A binder for this site on a death domain-containing protein from Percomorphaceae fishes faces a mixed chemical problem. The surface combines loops with helices, and its nonpolar side chains lie among charged ones, so covering the former risks stripping water from the latter without offering them a partner.

Target sequence: MSCWSGSHTEKSNPSRKIEPAPDLHESAPSKRICRRGPSLVKEKQLMVVAGAIGRSWREIGRLALDISSVKLEQIEEDHALHVERVFAMLILWRTSQRGKATAAHLHSLLSQKDCALPPESIDSLLEE

The starting binder was a nanobody (VHH) of 112 residues: EVQLVESGGGLVQAGGSLRLSCVASGITVSTYEIAWYRQPPGNERDWVATIYRGNTYYADSVKGRFTVSRDNAKNTLYLQMNSLEPEDTATYYCWDGWNDIWGQGTLVTVSS

All structures and effects on binding described here were computed predictions, plausible but never measured. Residues are numbered sequentially along each chain, not by an antibody scheme.

In the starting model, the binder's third complementarity-determining region (CDR3) and nearby framework lay along the target's Arg36 to Lys42 loop and the helix that follows. Its CDR1 and CDR2 also met that helix, at Glu43. Each trial mutated the best binder so far, called the reference, and was compared with it.

## Trial 1: Asn99 to His

The predicted effect of Asn99 to His, in CDR3, was strongly positive. Both side chains only grazed the target's Lys42, but the binder shifted in position. Its Asp100 gained a backbone hydrogen bond to the target's Arg35, and its Trp102 packed against Arg36. The benefit was probably indirect, arising from a better fit along the target loop. This variant became the reference.

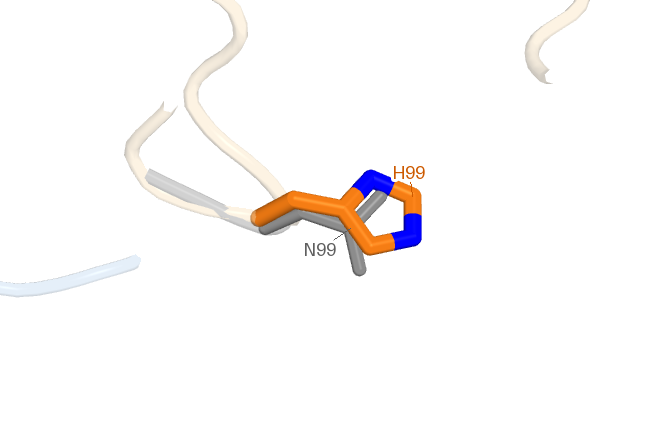
Asn99 to His, with no target residue near enough to draw; close-ups show old side chains in gray, new ones in orange and target residues in blue. The close-ups each come from a single predicted structure, whose polar contacts are dashed; the discussion ignores those that don't recur across predictions.

## Trial 2: Tyr52 to Phe and Arg53 to His

Tyr52 to Phe with Arg53 to His, both in CDR2, left a much weaker predicted binder, with no reliable placement on the target. Tyr52 had packed against the target's Glu43 and Phe87 and hydrogen-bonded to Glu43, whereas Arg53 had made no lasting contact. Phenylalanine lacks the hydroxyl for that bond, and histidine gives up most of arginine's charge, but the two effects could not be separated.

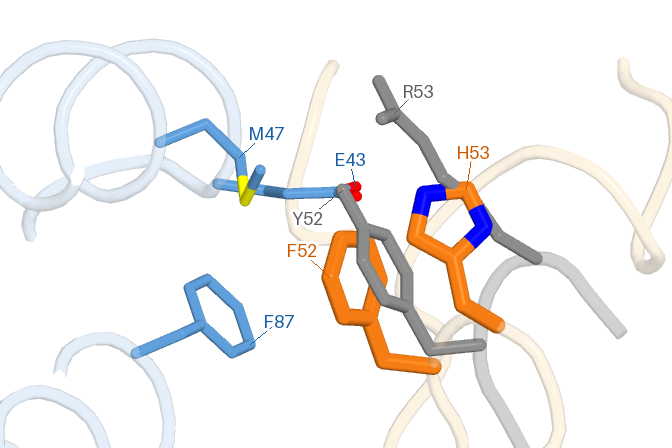
Tyr52 to Phe and Arg53 to His, with the target's Glu43, Met47 and Phe87.

## Trial 3: Trp95 to Ile and Trp98 to His

With Trp95 to Ile and Trp98 to His in CDR3, predicted binding fell far below the reference, and the binding mode became uncertain. Trp95 had rested on the target's Leu40 and Arg94, and Trp98 on Glu43, Lys44 and Met47. A broad indole ring can cover both nonpolar residues and the carbon stems of charged ones. The smaller replacements presumably covered less, though neither could be blamed individually.

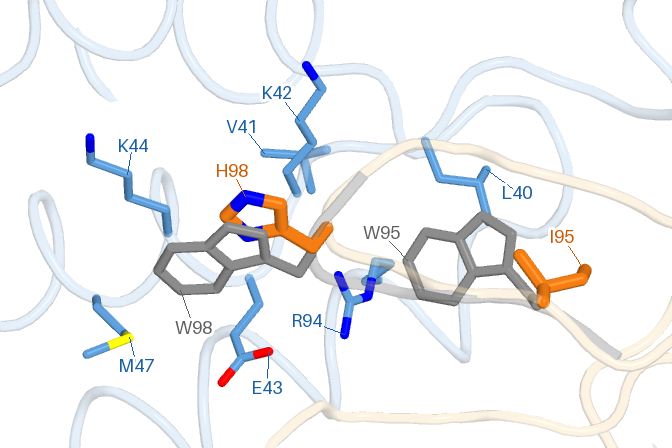
Trp95 to Ile and Trp98 to His, overlaid on the earlier pose, with target residues including Leu40, Glu43, Lys44, Met47 and Arg94.

## Trial 4: Gly97 to Tyr

The computed verdict on Gly97 to Tyr was greatly reduced binding. This CDR3 glycine had formed a hydrogen bond with the target's Glu43, backbone to backbone, and the variant found no convincing position. Such a bond draws the two chains close together, probably leaving no room for an aromatic ring.

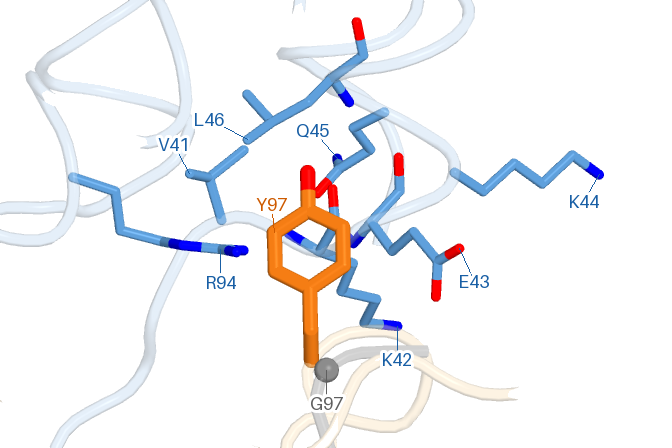
Gly97 to Tyr, overlaid on the earlier pose, with the target's Val41 through Leu46 and Arg94.

## Trial 5: Glu33 to Tyr and Asp100 to Lys

Glu33 to Tyr in CDR1, together with Asp100 to Lys in CDR3, was predicted to be highly unfavorable, and no dependable complex emerged. Glu33 had formed a salt bridge with the target's Arg94 and a backbone hydrogen bond with Glu43, despite lying close to that like charge. Asp100 had paired with the target's Arg35, hydrogen-bonded to Ser39 and the Leu40 backbone, and packed against Lys42. Both salt bridges were thus forfeited, and a positive charge was placed near Arg35 and Lys42. Either mutation might have caused the loss.

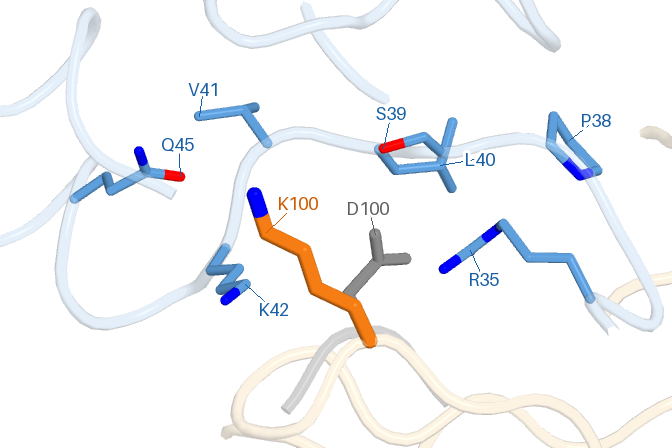
Asp100 to Lys, overlaid on the earlier pose, with target residues including Arg35, Ser39, Leu40 and Lys42.

## Trial 6: Glu33 to Asn and Trp98 to Thr

The modelled effect of Glu33 to Asn with Trp98 to Thr was strongly negative. The binder adopted a different pose, in which Asn33 packed on the target's Ile91 and hydrogen-bonded to Thr95, while Thr98 hydrogen-bonded to Glu43. These new bonds apparently could not make up for the combined loss of the Arg94 salt bridge and the tryptophan's packing.

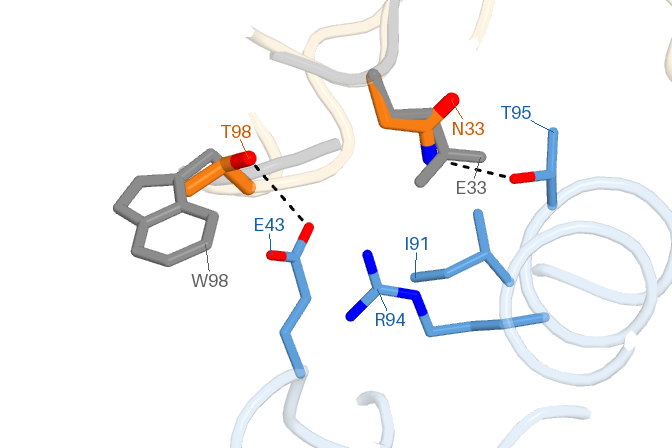
Glu33 to Asn and Trp98 to Thr, with the old binder overlaid on the new pose, beside the target's Glu43, Ile91, Arg94 and Thr95.

## Trial 7: Tyr57 to Gly

Tyr57 to Gly, in CDR2, left a binder expected to be far weaker, with no settled pose. The tyrosine had only brushed the target's His79, so the contacts did not explain a loss this large. Its ring may have supported the shape of CDR2, which glycine would make more flexible.

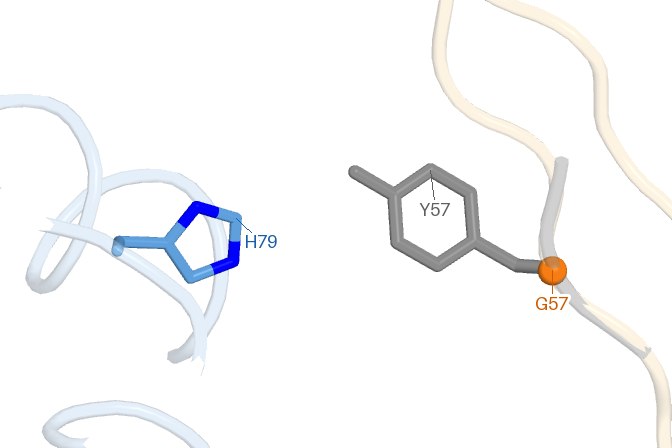
Tyr57 to Gly, overlaid on the earlier pose, with the target's His79.

## Trial 8: Trp98 to Glu

With Trp98 to Glu, predicted binding dropped steeply relative to the reference, and the binder could not be placed reliably. This mutation tested position 98 alone. Glutamate might have paired with the target's Lys44, but it also brought a like charge toward Glu43 and offered Met47 little nonpolar surface.

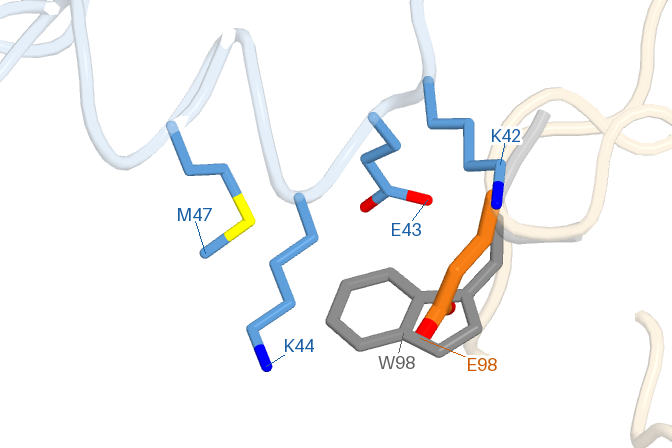
Trp98 to Glu, overlaid on the earlier pose, with the target's Lys42, Glu43, Lys44 and Met47.

## Trial 9: Trp98 to Arg

The verdict on Trp98 to Arg was a large predicted reduction in binding, again without a trustworthy pose. Since both charges fared badly, as had the pairs containing histidine or threonine here, the likeliest common cause was loss of the large ring lying across the target's Glu43, Lys44 and Met47.

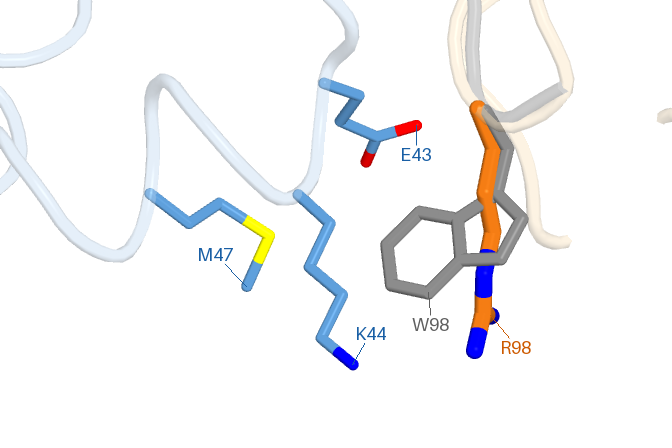
Trp98 to Arg, overlaid on the earlier pose, with the target's Glu43, Lys44 and Met47.

## Trial 10: Thr28 to Ser and Ile34 to Met

Thr28 to Ser with Ile34 to Met, both in CDR1, was favorable for predicted binding. Neither position held a persistent contact with the target before or after, so the contacts did not account for the gain, although CDR1 may have settled differently. The binder's Tyr52 even lost its hydrogen bond to the target's Glu43, suggesting that this bond was dispensable. Both mutations joined His99 in the new reference.

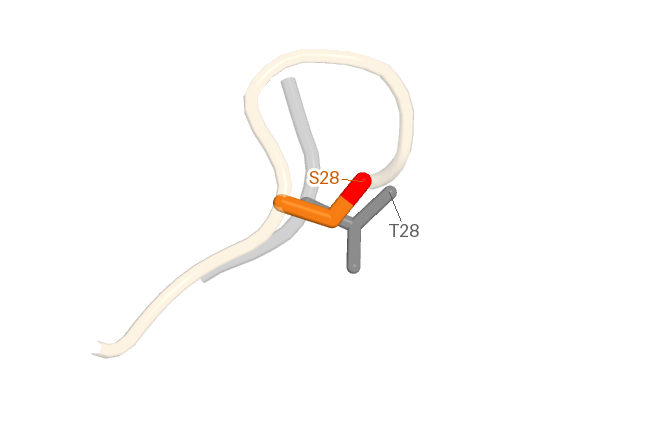
Thr28 to Ser, with no target residue near enough to draw.

## Trial 11: Tyr57 to Arg

The computed effect of Tyr57 to Arg was strongly negative, and the complex was left poorly defined. Once more, the tyrosine's light touch on the target's His79 explained little. Neither glycine nor a long, charged side chain could replace it, which pointed to a role for the ring itself.

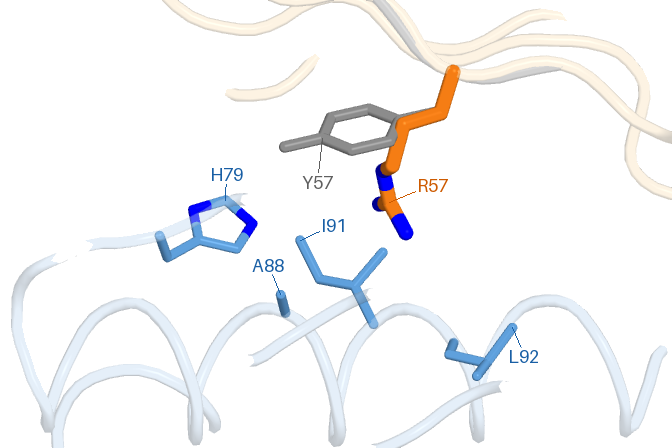
Tyr57 to Arg, overlaid on the earlier pose, with the target's His79, Ala88, Ile91 and Leu92.

## Trial 12: Tyr52 to Ala and Tyr57 to Leu

Tyr52 to Ala with Tyr57 to Leu left the binder much weaker in the prediction. Ala52 did not retain the packing on the target's Glu43 and Phe87, and Leu57 grazed Ile91 instead of His79. The pose shifted, and the binder's framework residue Glu44 lost its packing against the target's Arg98. The two rings together may have helped to orient the binder.

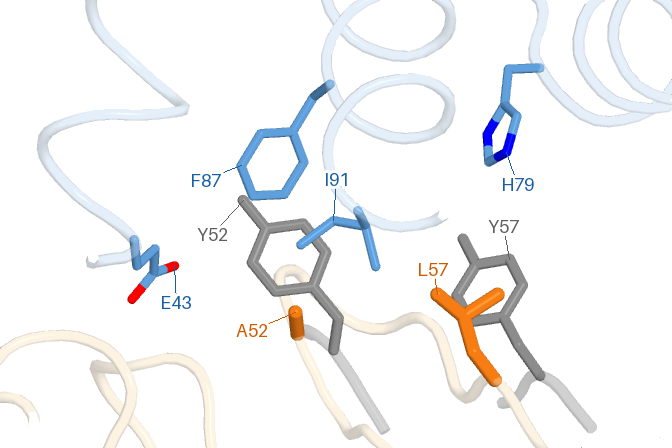
Tyr52 to Ala and Tyr57 to Leu, with the target's Glu43, His79, Phe87 and Ile91.

## Trial 13: Tyr32 to Pro

With Tyr32 to Pro in CDR1, expected binding fell far short of the reference, and no firm pose was found. Tyr32 had made only marginal contact with the target's Glu43. Proline restricts the backbone and removes its amide hydrogen, so it may have disturbed the adjacent Glu33, which bridged to the target's Arg94.

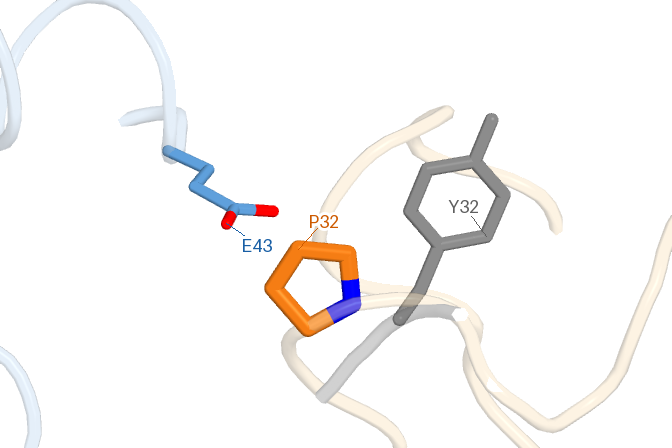
Tyr32 to Pro, with the target's Glu43.

## Trial 14: Tyr32 to Arg and Tyr52 to Asn

The modelled verdict on Tyr32 to Arg with Tyr52 to Asn was sharply reduced binding, with the binder's position unresolved. An arginine near the target's Glu43 might have been attractive, but the pair also removed two aromatic rings, including the one packed on Glu43 and Phe87. Tyr52 was never mutated alone, so its share remained uncertain.

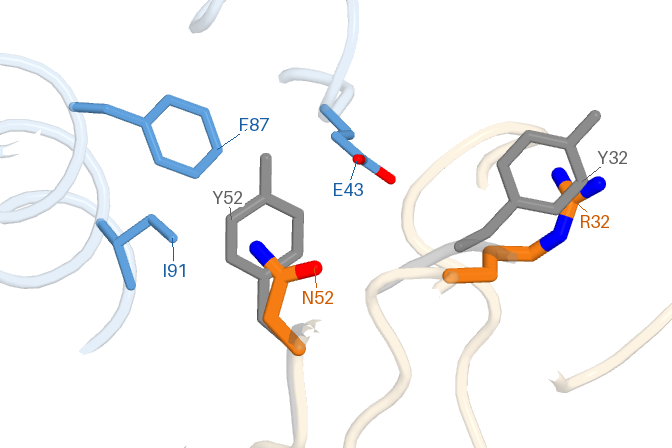
Tyr32 to Arg and Tyr52 to Asn, overlaid on the earlier pose, with the target's Glu43, Phe87 and Ile91.

## Trial 15: His99 to Pro

His99 to Pro was predicted to be very unfavorable and gave no credible pose. His99 merely skimmed the target's Lys42, but it sat between the binder's Trp98 and Asp100, both extensively engaged. As in trial 1, the position probably acted through the shape of CDR3, which proline could have distorted.

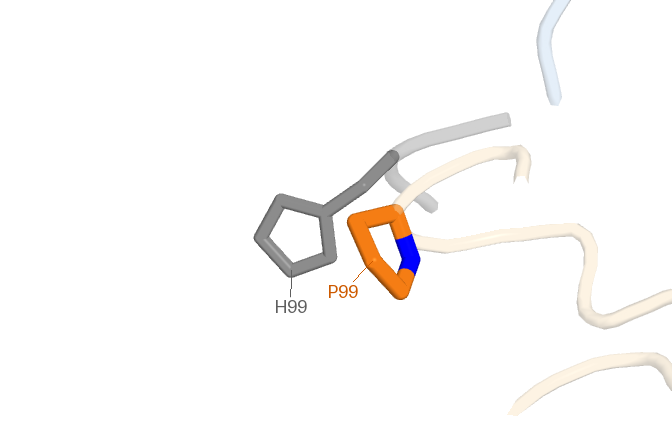
His99 to Pro, with no target residue near enough to draw.

## Trial 16: Asn55 to Phe

The predicted effect of Asn55 to Phe, in CDR2, was positive. Asparagine had scarcely reached the target's His79, whereas phenylalanine packed against it, plausibly because a flat ring suits the imidazole. The binder's Tyr57 also gained a hydrogen bond to His79, its Trp98 renewed its packing on Met47, and its Gln104 packed against Arg36. The mutation was kept.

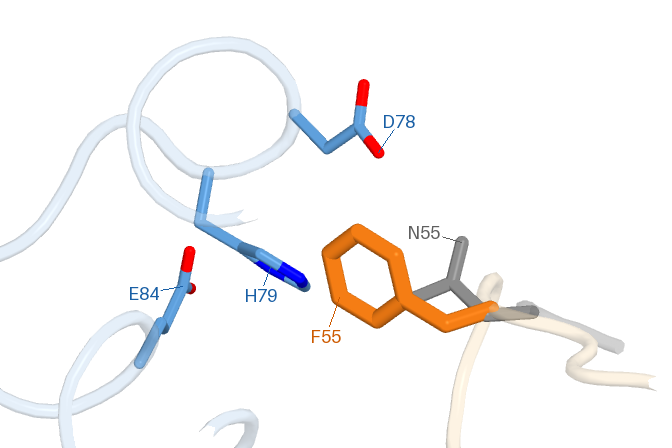
Asn55 to Phe, with the target's Asp78, His79 and Glu84.

## The resulting design

The best design carried Thr28 to Ser, Ile34 to Met, Asn55 to Phe and Asn99 to His. It was predicted to bind far better than the starting nanobody, through a confidently modelled interface.

Final sequence: EVQLVESGGGLVQAGGSLRLSCVASGISVSTYEMAWYRQPPGNERDWVATIYRGFTYYADSVKGRFTVSRDNAKNTLYLQMNSLEPEDTATYYCWDGWHDIWGQGTLVTVSS

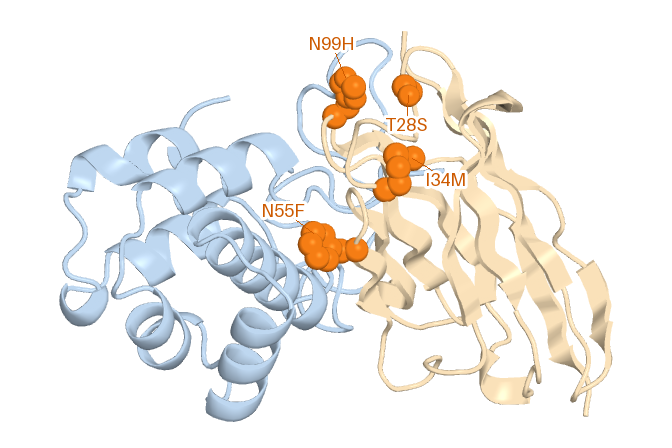
The whole final complex, with the target in pale blue, the binder in pale orange and the side chains that differ from the start as orange spheres.

## What the target asks of a binder

The predictions favored a CDR3 fitted closely to the target's Arg35 to Met47 stretch. Its Trp95 covered the target's Leu40 and Arg94, Gly97 allowed backbone contact with Glu43, and Trp98 lay across Glu43, Lys44 and Met47. Acidic side chains at binder positions 33 and 100 met the target's Arg94 and Arg35. Single mutations supported Gly97 and Trp98 directly, while the case for positions 33, 95 and 100 rested on contacts and paired mutations.

In CDR2, the predictions favored aromatic rings, with Tyr52 against the target's Glu43 and Phe87, and Phe55 and Tyr57 against His79. The framework contributed too, although it was not varied: Tyr37, Arg45, Trp102 and Gln104 lined the target loop, Trp47 packed on the target's Thr95, and Asp46 paired with its Arg98.

The models disfavored bulk at binder position 97, a charge in place of Trp98, loss of the Tyr57 ring, and proline at 32 or 99. The predicted gains came from residues that had touched the target lightly or not at all, giving His99, Phe55 and the Ser28 and Met34 pair, with the central contacts left in place.